Designing a minibinder against a bacterial L,D-transpeptidase domain

The target was a bacterial protein containing an L,D-transpeptidase (L,D-TPase) catalytic domain, and the binder was a helical miniprotein of 92 residues.

Target sequence: MQIKNIFFLILFLCTPSFAVEKADQVLVEKAKHKLTLLKNGKVVGSYHVVFGSNPVDHKEQEGDERTPEGFYSLDAKNAKSAYYKSIHISYPNAKDLANAKRKGVSAGSAIMIHGQKNGFAAFEEQTQKFNWTLGCIALKNKDMDDLWNKIDVPTKIEIRP

Starting binder sequence: QDEESKDDTLDEYKRALIMVEYVLDNYEELSEKDDNELKKALRQYFPAEYANLFFVLIKAARESEEIKKELFEGLEELKEYLEEQIKELKKQ

Here is the predicted structure of the unmutated complex.
């Protein structure tokens, strides 16, 4: 038995696979441009994020370019997004639907956490200085990858002013 | 903001290519507009999400010759990428 075979086996055994710690809660603070991943109250990820081009206040209708505020669930993941990778936020919730109905408008839909627009990743140092979305929460692609690996669905999300 | 099929992807790439070419061809005129007129000009003919992206990119490029150079280099690369993606999707 050659010494190289023993060394290869030891190397293989000495590279253990570590499970990525999964968040049980996501907190978004719009005024701080910050998305935080929590597990049992402990921070397990923190990222700079940007929002809809009309970022102040809660989303009230389709087309207002506002990012929702309140309590939602991350309920679906899409690895083949037009925006690199995306995770769906359960907007509109029942309160949002009731409010939109009262106003005679559509609440909108398709609010995500996502990376950069496909083909635009080269510009992320510039785009991430501004609120550029139609209401989604956007990250740099490397941050989206880190977040992606730490989120299972469903996971609770709170979006604060 | 994003829901996508193969046909939707091809149409989006074609629209993006038109927008990229427009910005490359018309940058000087666009860069001379104030923010309100620039946003209005971009939104008049292009989807709001692309208009928002190009609005922030042109604003940044006006502030720095280095960012302007990066914008043009990146848009030329994006144009080539879109042309190749459109070509590949049409083969299917």
């Amino acid at each position: 038995m050659q010494i190289k075979n023993i060394f290869f086996l030891i190397l293989f055994l000495c590279t253990p696979s570590f499970a990525v710690e999964k968040a049980d809660q996501v907190l978004v603070e719009k005024a701080k441009h910050k998305l935080t991943l929590l597990k049992n109250g402990k921070v397990v990820g923190s990222y700079h994020v940007v929002f809809g081009s009309n970022p102040v206040d809660h989303k009230e209708q389709e087309g207002d370019e506002r990012t929702p505020e309140g309590f939602y669930s991350l309920d679906a993941k899409n690895a083949k997004s037009a925006y690199y990778k995306s995770i769906h936020i359960s907007y509109p919730n029942a309160k949002d639907l009731a409010n939109a109905k009262r106003k005679g408008v559509s609440a909108g839909s398709a609010i995500m956490i996502h990376g950069q627009k496909n083909g635009f990743a080269a510009f992320e140092e510039q785009t991430q200085k501004f609120n550029w979305t139609l209401g989604c929460i956007a990250l740099k692609n490397k941050d989206m990858d880190d977040l992606w690996n730490k989120i299972d669905v469903p996971t609770k999300i709170e979006i604060r002013p | 903001q994003d829901e996508e099929s193969k046909d939707d992807t091809l149409d989006e790439y074609k629209r993006a290519l038109i927008m990229v070419e427009y910005v490359l061809d018309n940058y000087e005129e666009l860069s001379e507009k104030d923010d309100n007129e620039l946003k209005k000009a971009l939104r008049q003919y292009f989807p709001a999400e692309y208009a928002n992206l190009f609005f922030v990119l042109i604003k940044a490029a006006r502030e720095s010759e280095e960012i302007k150079k990066e914008l043009f280099e990146g848009l030329e690369e994006l144009k080539e990428y879109l042309e190749e993606q459109i070509k590949e999707l049409k083969k299917q």

The site centred on target residues K117 to L134, a short helix and its flanking loops, bearing the aromatics F120, F123, F130 and W132. Target E65 and Y83 lay on neighbouring loops. The starting binder faced this surface mainly with helices 3 and 4.

All structures and binding outcomes here were predicted by computer, and none was measured. Each trial made substitutions in the incumbent, the best binder up to that point, and was compared with it.

Trial 1. E49D, placed in the starting binder, shifted predicted binding favourably. The helix 3 glutamate had hydrogen-bonded to target Y83, formed a salt bridge with K117 and lain against Y83 and L134. Aspartate kept all but the packing against Y83. The contacts did not explain the gain, though a shorter acid may lose less freedom on binding. This became the incumbent.

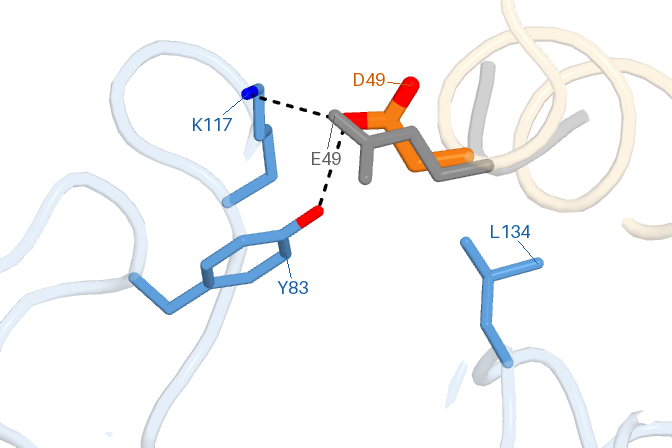
E49D beside target Y83, K117 and L134, with the old side chain gray, the new one orange and target residues blue. Each close-up shows one of several predicted models, with close polar atoms joined by dashes; only those that persist from model to model count as bonds in the text.

Trial 2. With A16G, E32A, N36D and Y50Q, predicted binding went down. Only position 50, on helix 3, had steadily touched the target. Tyrosine had rested against target K117 and F120, whereas glutamine reached only K117. A polar amide probably suited that aromatic surface less well, although glycine could also have loosened helix 1.

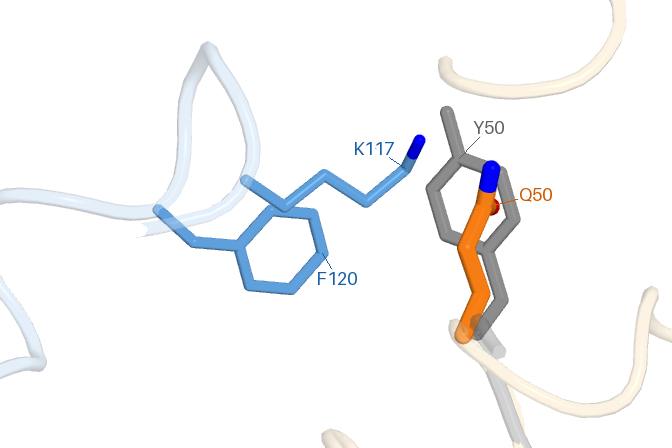
Y50Q with target K117 and F120.

Trial 3. Q1S, N36P, Y50M and L71I together were predicted to be affinity-enhancing. Methionine, flexible and nonpolar, preserved tyrosine's contacts with target K117 and F120. On helix 4, position 71 moved from target F123 to Q126, while positions 1 and 36 had no stable contacts. Binder E63 gained a salt bridge to target K129, and D49 lost its bridge to K117. No single substitution could be credited, and all four entered the incumbent.

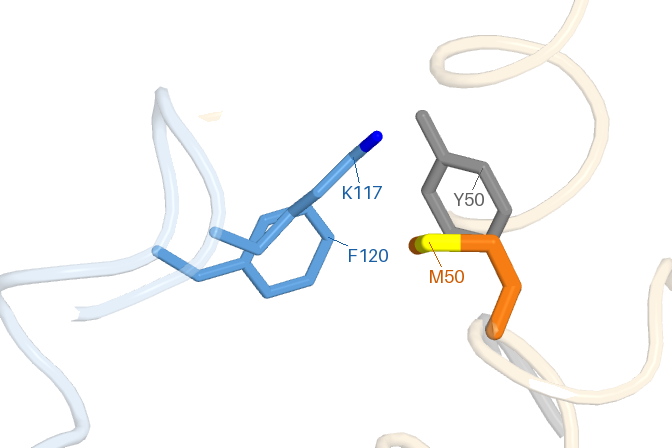
Y50M with target K117 and F120.

Trial 4. Under F54T, the modelled interaction was essentially unaffected. The helix 3 phenylalanine had touched target F120, and threonine made no lasting contact. Binder M50 also left F120, but M19 moved against it, perhaps compensating. The incumbent kept F54.

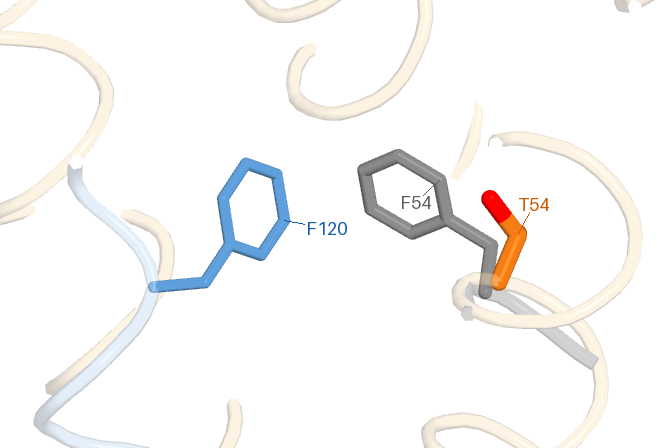
F54T with target F120.

Trial 5. R43Y, A48L, M50K and L53F shifted predicted binding very unfavourably. The variant could not be placed reliably on the target, so any explanation rested on the old contacts. Tyrosine could not replace the salt bridge from R43, on helix 2, to target E65. Lysine at 50 would bring positive charge near target K117. The larger residues at 48 and 53 might have crowded target L134 and the surface formed by K117, F120, T127 and W132, respectively.

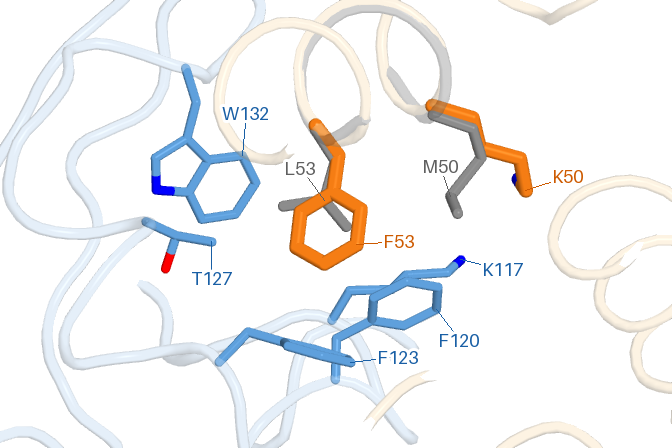
L53F and M50K laid onto the earlier design's pose, with target K117, F120, F123, T127 and W132.

Trial 6. With N52D alone, predicted binding fell sharply. The helix 3 asparagine had hydrogen-bonded to target E65 and the backbone of W132 and T133. Aspartate lost these bonds and set a negative charge beside E65. Although similar in shape, it lacks the amide's hydrogen-bond donor, and that loss together with repulsion probably explained the fall.

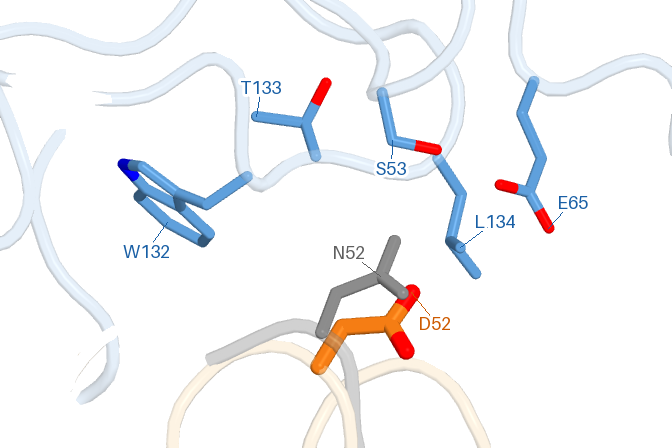
N52D with target S53, E65, W132, T133 and L134.

Trial 7. L53F, F54Q, A60L and G74R were predicted to be affinity-reducing. Phenylalanine at 53 kept target K117 and F120 but lost T127 and W132, and Q54 let go of F120. L60 extended from target Q126 to F123, T127 and F130. On helix 4, G74 had only grazed target F123, whereas arginine lay against G119, F120 and F123 and hydrogen-bonded to the G119 backbone. The binder shifted, and D49 lost target Y83 and L134. Added bulk may have bought new contacts at the expense of established ones.

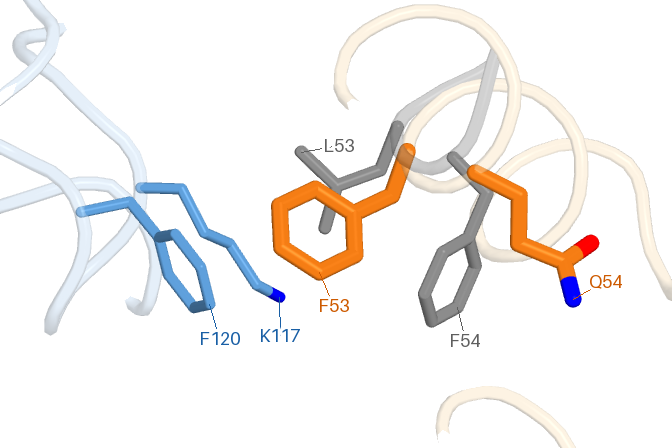
L53F and F54Q with target K117 and F120, the old binder laid onto the new pose.

Trial 8. Under K14Q, V56I and G74N, the modelled interaction was disfavoured. Position 14 stayed clear of the target. On helix 3, isoleucine at 56 retained valine's contacts with target F130 and W132 but lost T127, while N74 pressed against target A122 and F123. Binder N52 lost its bonds to target E65 and T133, and L53 left K117. Either interface substitution might have disturbed the fit.

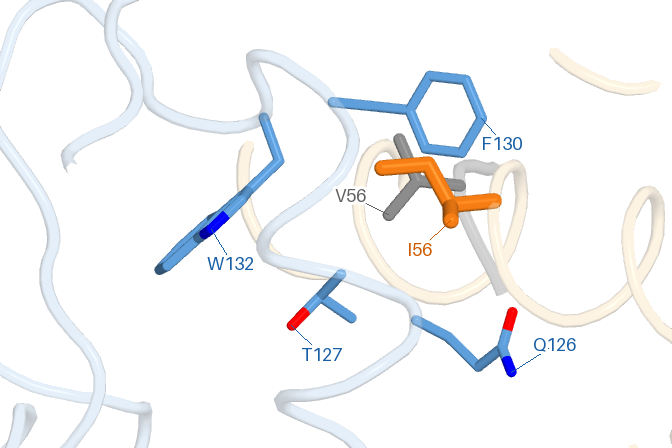
V56I with target Q126, T127, F130 and W132.

Trial 9. E63S, placed in the incumbent, left predicted binding about where it was. Serine removed the salt bridge from helix 3 to target K129 and made no steady contact of its own. That pair probably contributed little, as is common when water competes for exposed charges. The incumbent kept E63.

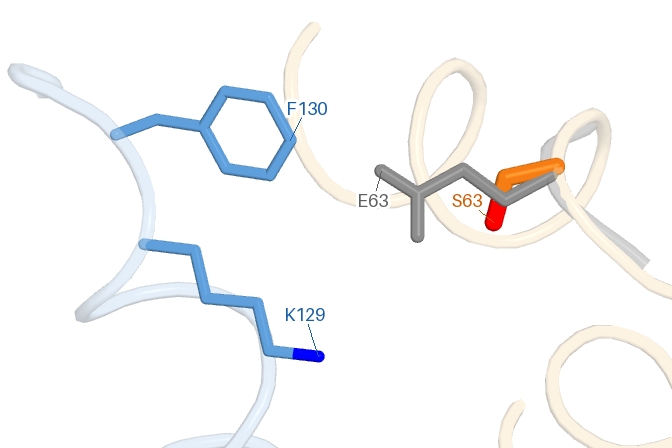
E63S with target K129 and F130.

Trial 10. With A48L, M50R and E88S, predicted binding dropped. Leucine at 48 touched target L134 as alanine had, and position 88 lay off the interface. Arginine at 50 gave up target F120 and brought a positive charge close to K117. This seemed the likeliest cost, even though binder D49 regained its salt bridge to that lysine.

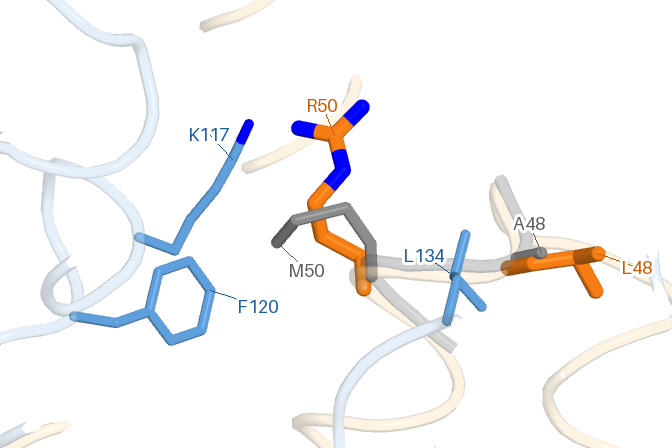
M50R and A48L with target K117, F120 and L134.

Trial 11. L57F, E63Y, I67T and L75M were predicted to be affinity-reducing. On helix 3, phenylalanine at 57 held target F120 and F123 but lost T127, and Y63 gave up the K129 bridge. On helix 4, T67 only brushed target Q126, where isoleucine had packed, while M75 stayed on F123. The binder shifted and V56 left target W132. Since the bridge had been dispensable in trial 9, altered packing was the likelier cause.

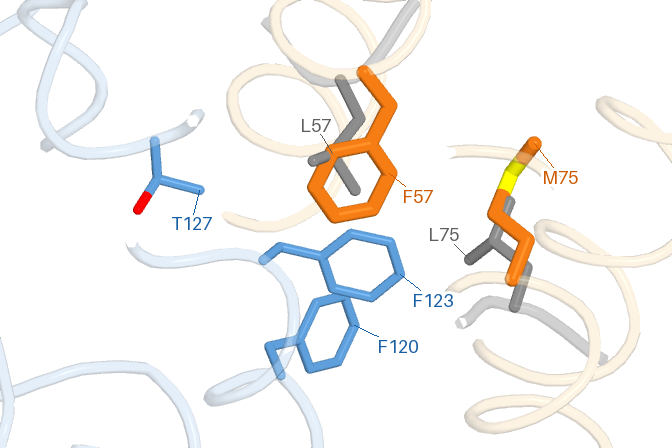
L57F and L75M with target F120, F123 and T127.

Trial 12. Under E32A, P47S and V56I, the modelled interaction was favoured. Positions 32 and 47 had no regular target contacts. Isoleucine at 56 kept target T127, F130 and W132 and added Q126. Binder R43 gained a hydrogen bond to target S53, and D49 recovered its bridge to K117. Binder N52 settled against target W132 but lost its bonds to E65 and T133, so those were evidently not indispensable. Given trial 8, any benefit from V56I appeared to depend on its companions. All three entered the incumbent.

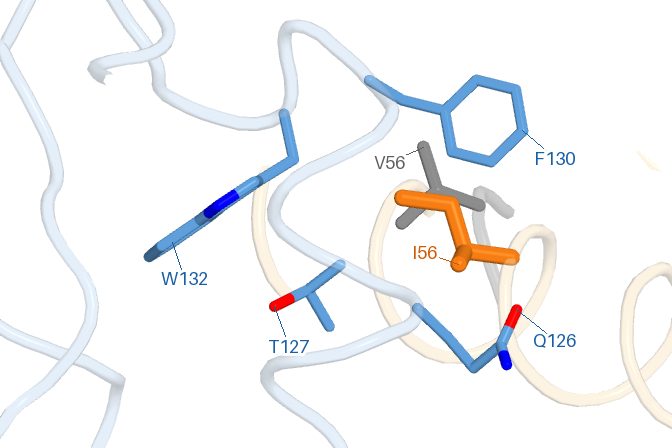
V56I with target Q126, T127, F130 and W132.

Trial 13. Y45K shifted predicted binding unfavourably. Neither residue at this helix 2 position steadily touched the target, yet binder R43 lost target S53, L57 lost F120 and L78 lost F123. The effect was presumably indirect, with tyrosine perhaps helping to hold the binder's helices in place.

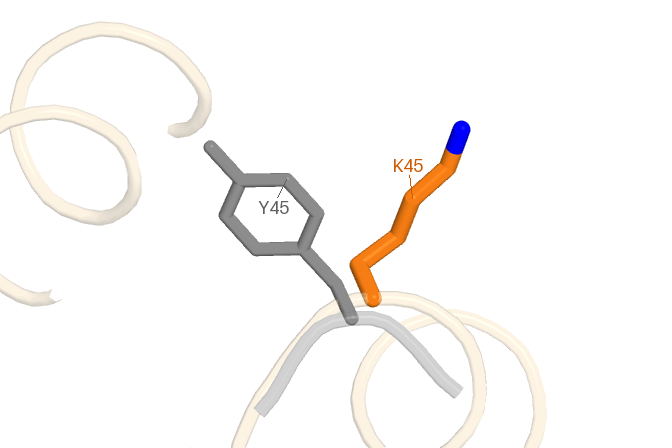
Y45K, with no target residue close enough to be drawn.

Trial 14. With E3M, predicted binding stayed about the same. Neither side chain in this N-terminal loop held a target contact, so removing the charge had little at the interface to disturb. The incumbent kept E3.

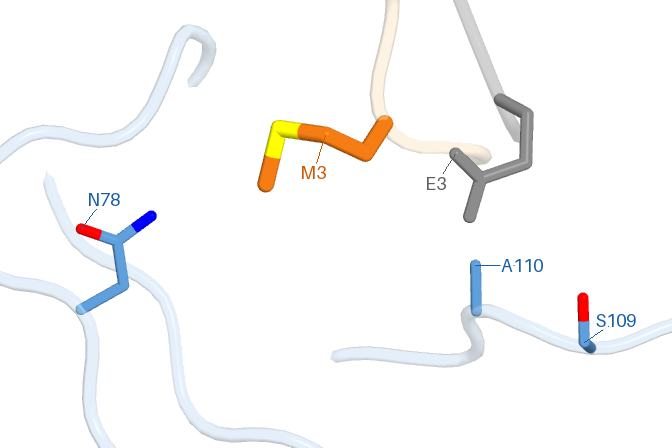
E3M with target N78, S109 and A110.

Trial 15. L53F, I56V and L75I were predicted to be strongly affinity-reducing. Phenylalanine at 53 traded target K117 for F123, valine at 56 gave up Q126, and I75 remained on F123. Binder R43 lost target S53 and L57 lost F120, while N52 regained E65. Valine had served in earlier incumbents, and every variant carrying L53F had fared worse. That suggested the ring fitted poorly, though it was never tested alone.

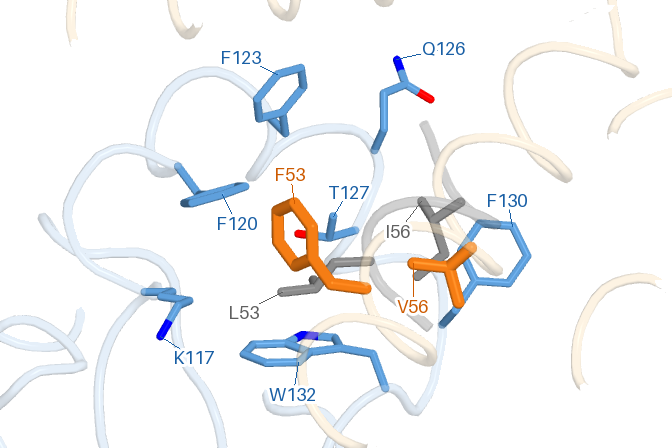
L53F and I56V with target K117, F120, F123, Q126, T127, F130 and W132.

Trial 16. Under E63I, I71V, G74A and L78Q, the modelled interaction was strongly disfavoured. I63 lost a marginal contact with target K129, the shorter V71 lost F123, and A74 met F123 and Q126. On helix 4, L78 had covered target G119, F120 and F123. Glutamine still touched both rings and hydrogen-bonded to the backbone of G119, A122 and F123. However, the binder shifted, breaking its R43, D49 and N52 links to target S53, K117 and the W132 backbone, respectively. The new bonds apparently could not repay those losses.

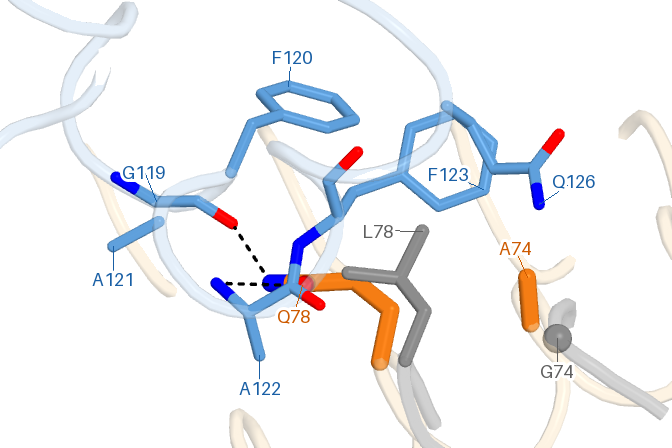
L78Q and G74A with target G119, F120, A121, A122, F123 and Q126, the old binder laid onto the new pose.

Trial 17. E28D, A60V and G74N shifted predicted binding very unfavourably. Position 28 lay away from the target. Valine at 60 added target F130 to alanine's contact with Q126, and N74 leaned on A122 and F123, which glycine had only skimmed. Binder L53 and L57 both lost target F120, and R43 lost S53. Larger side chains at 60 and 74 may have propped the helices away from the site.

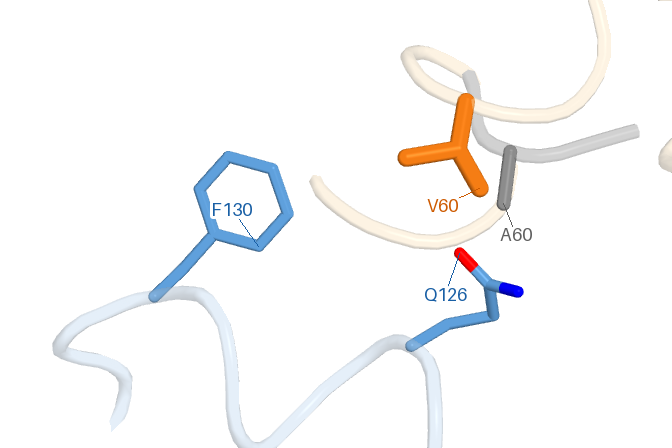
A60V with target Q126 and F130.

The best design overall came from trial 12 and carried Q1S, E32A, N36P, P47S, E49D, Y50M, V56I and L71I. Its predicted binding was far better than the starting binder's, and its interface was modelled with confidence.

Final binder sequence: SDEESKDDTLDEYKRALIMVEYVLDNYEELSAKDDPELKKALRQYFSADMANLFFILIKAARESEEIKKEIFEGLEELKEYLEEQIKELKKQ

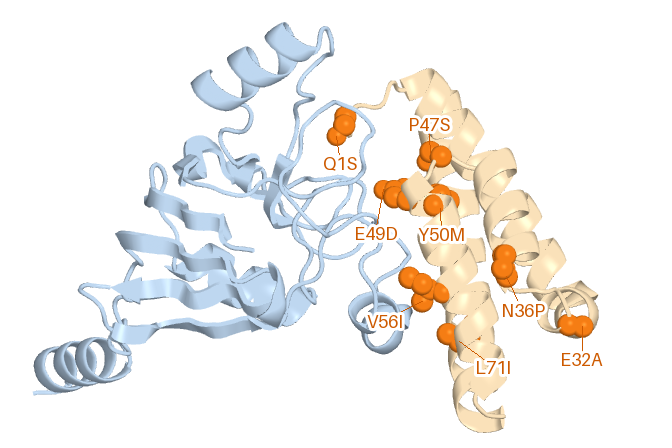
The whole final complex, with the target pale blue, the binder pale orange and side chains that differ from the start as orange spheres.

For this target, the predictions favoured a largely aliphatic binder face against the aromatic patch. Binder M50, L53, I56 and L57 on helix 3 covered target F120, F123, F130 and W132 between them, and I71, L75 and L78 on helix 4 met F123. The polar positions called for a short acid at 49 facing target Y83 and K117, and a neutral amide at 52 facing the W132 backbone. Arginine at 43 paired with target E65 and S53. Tyrosine at 45 was worth keeping despite lying off the interface, whereas positions 3, 54 and 63 each tolerated a substitution.

The clearest thing the predictions advised against was negative charge at binder position 52. Less certainly, because these changes always came in groups, they disfavoured polar or positive residues at 50, phenylalanine at 53 or 57, glutamine at 78, and anything larger than alanine at 60 or glycine at 74.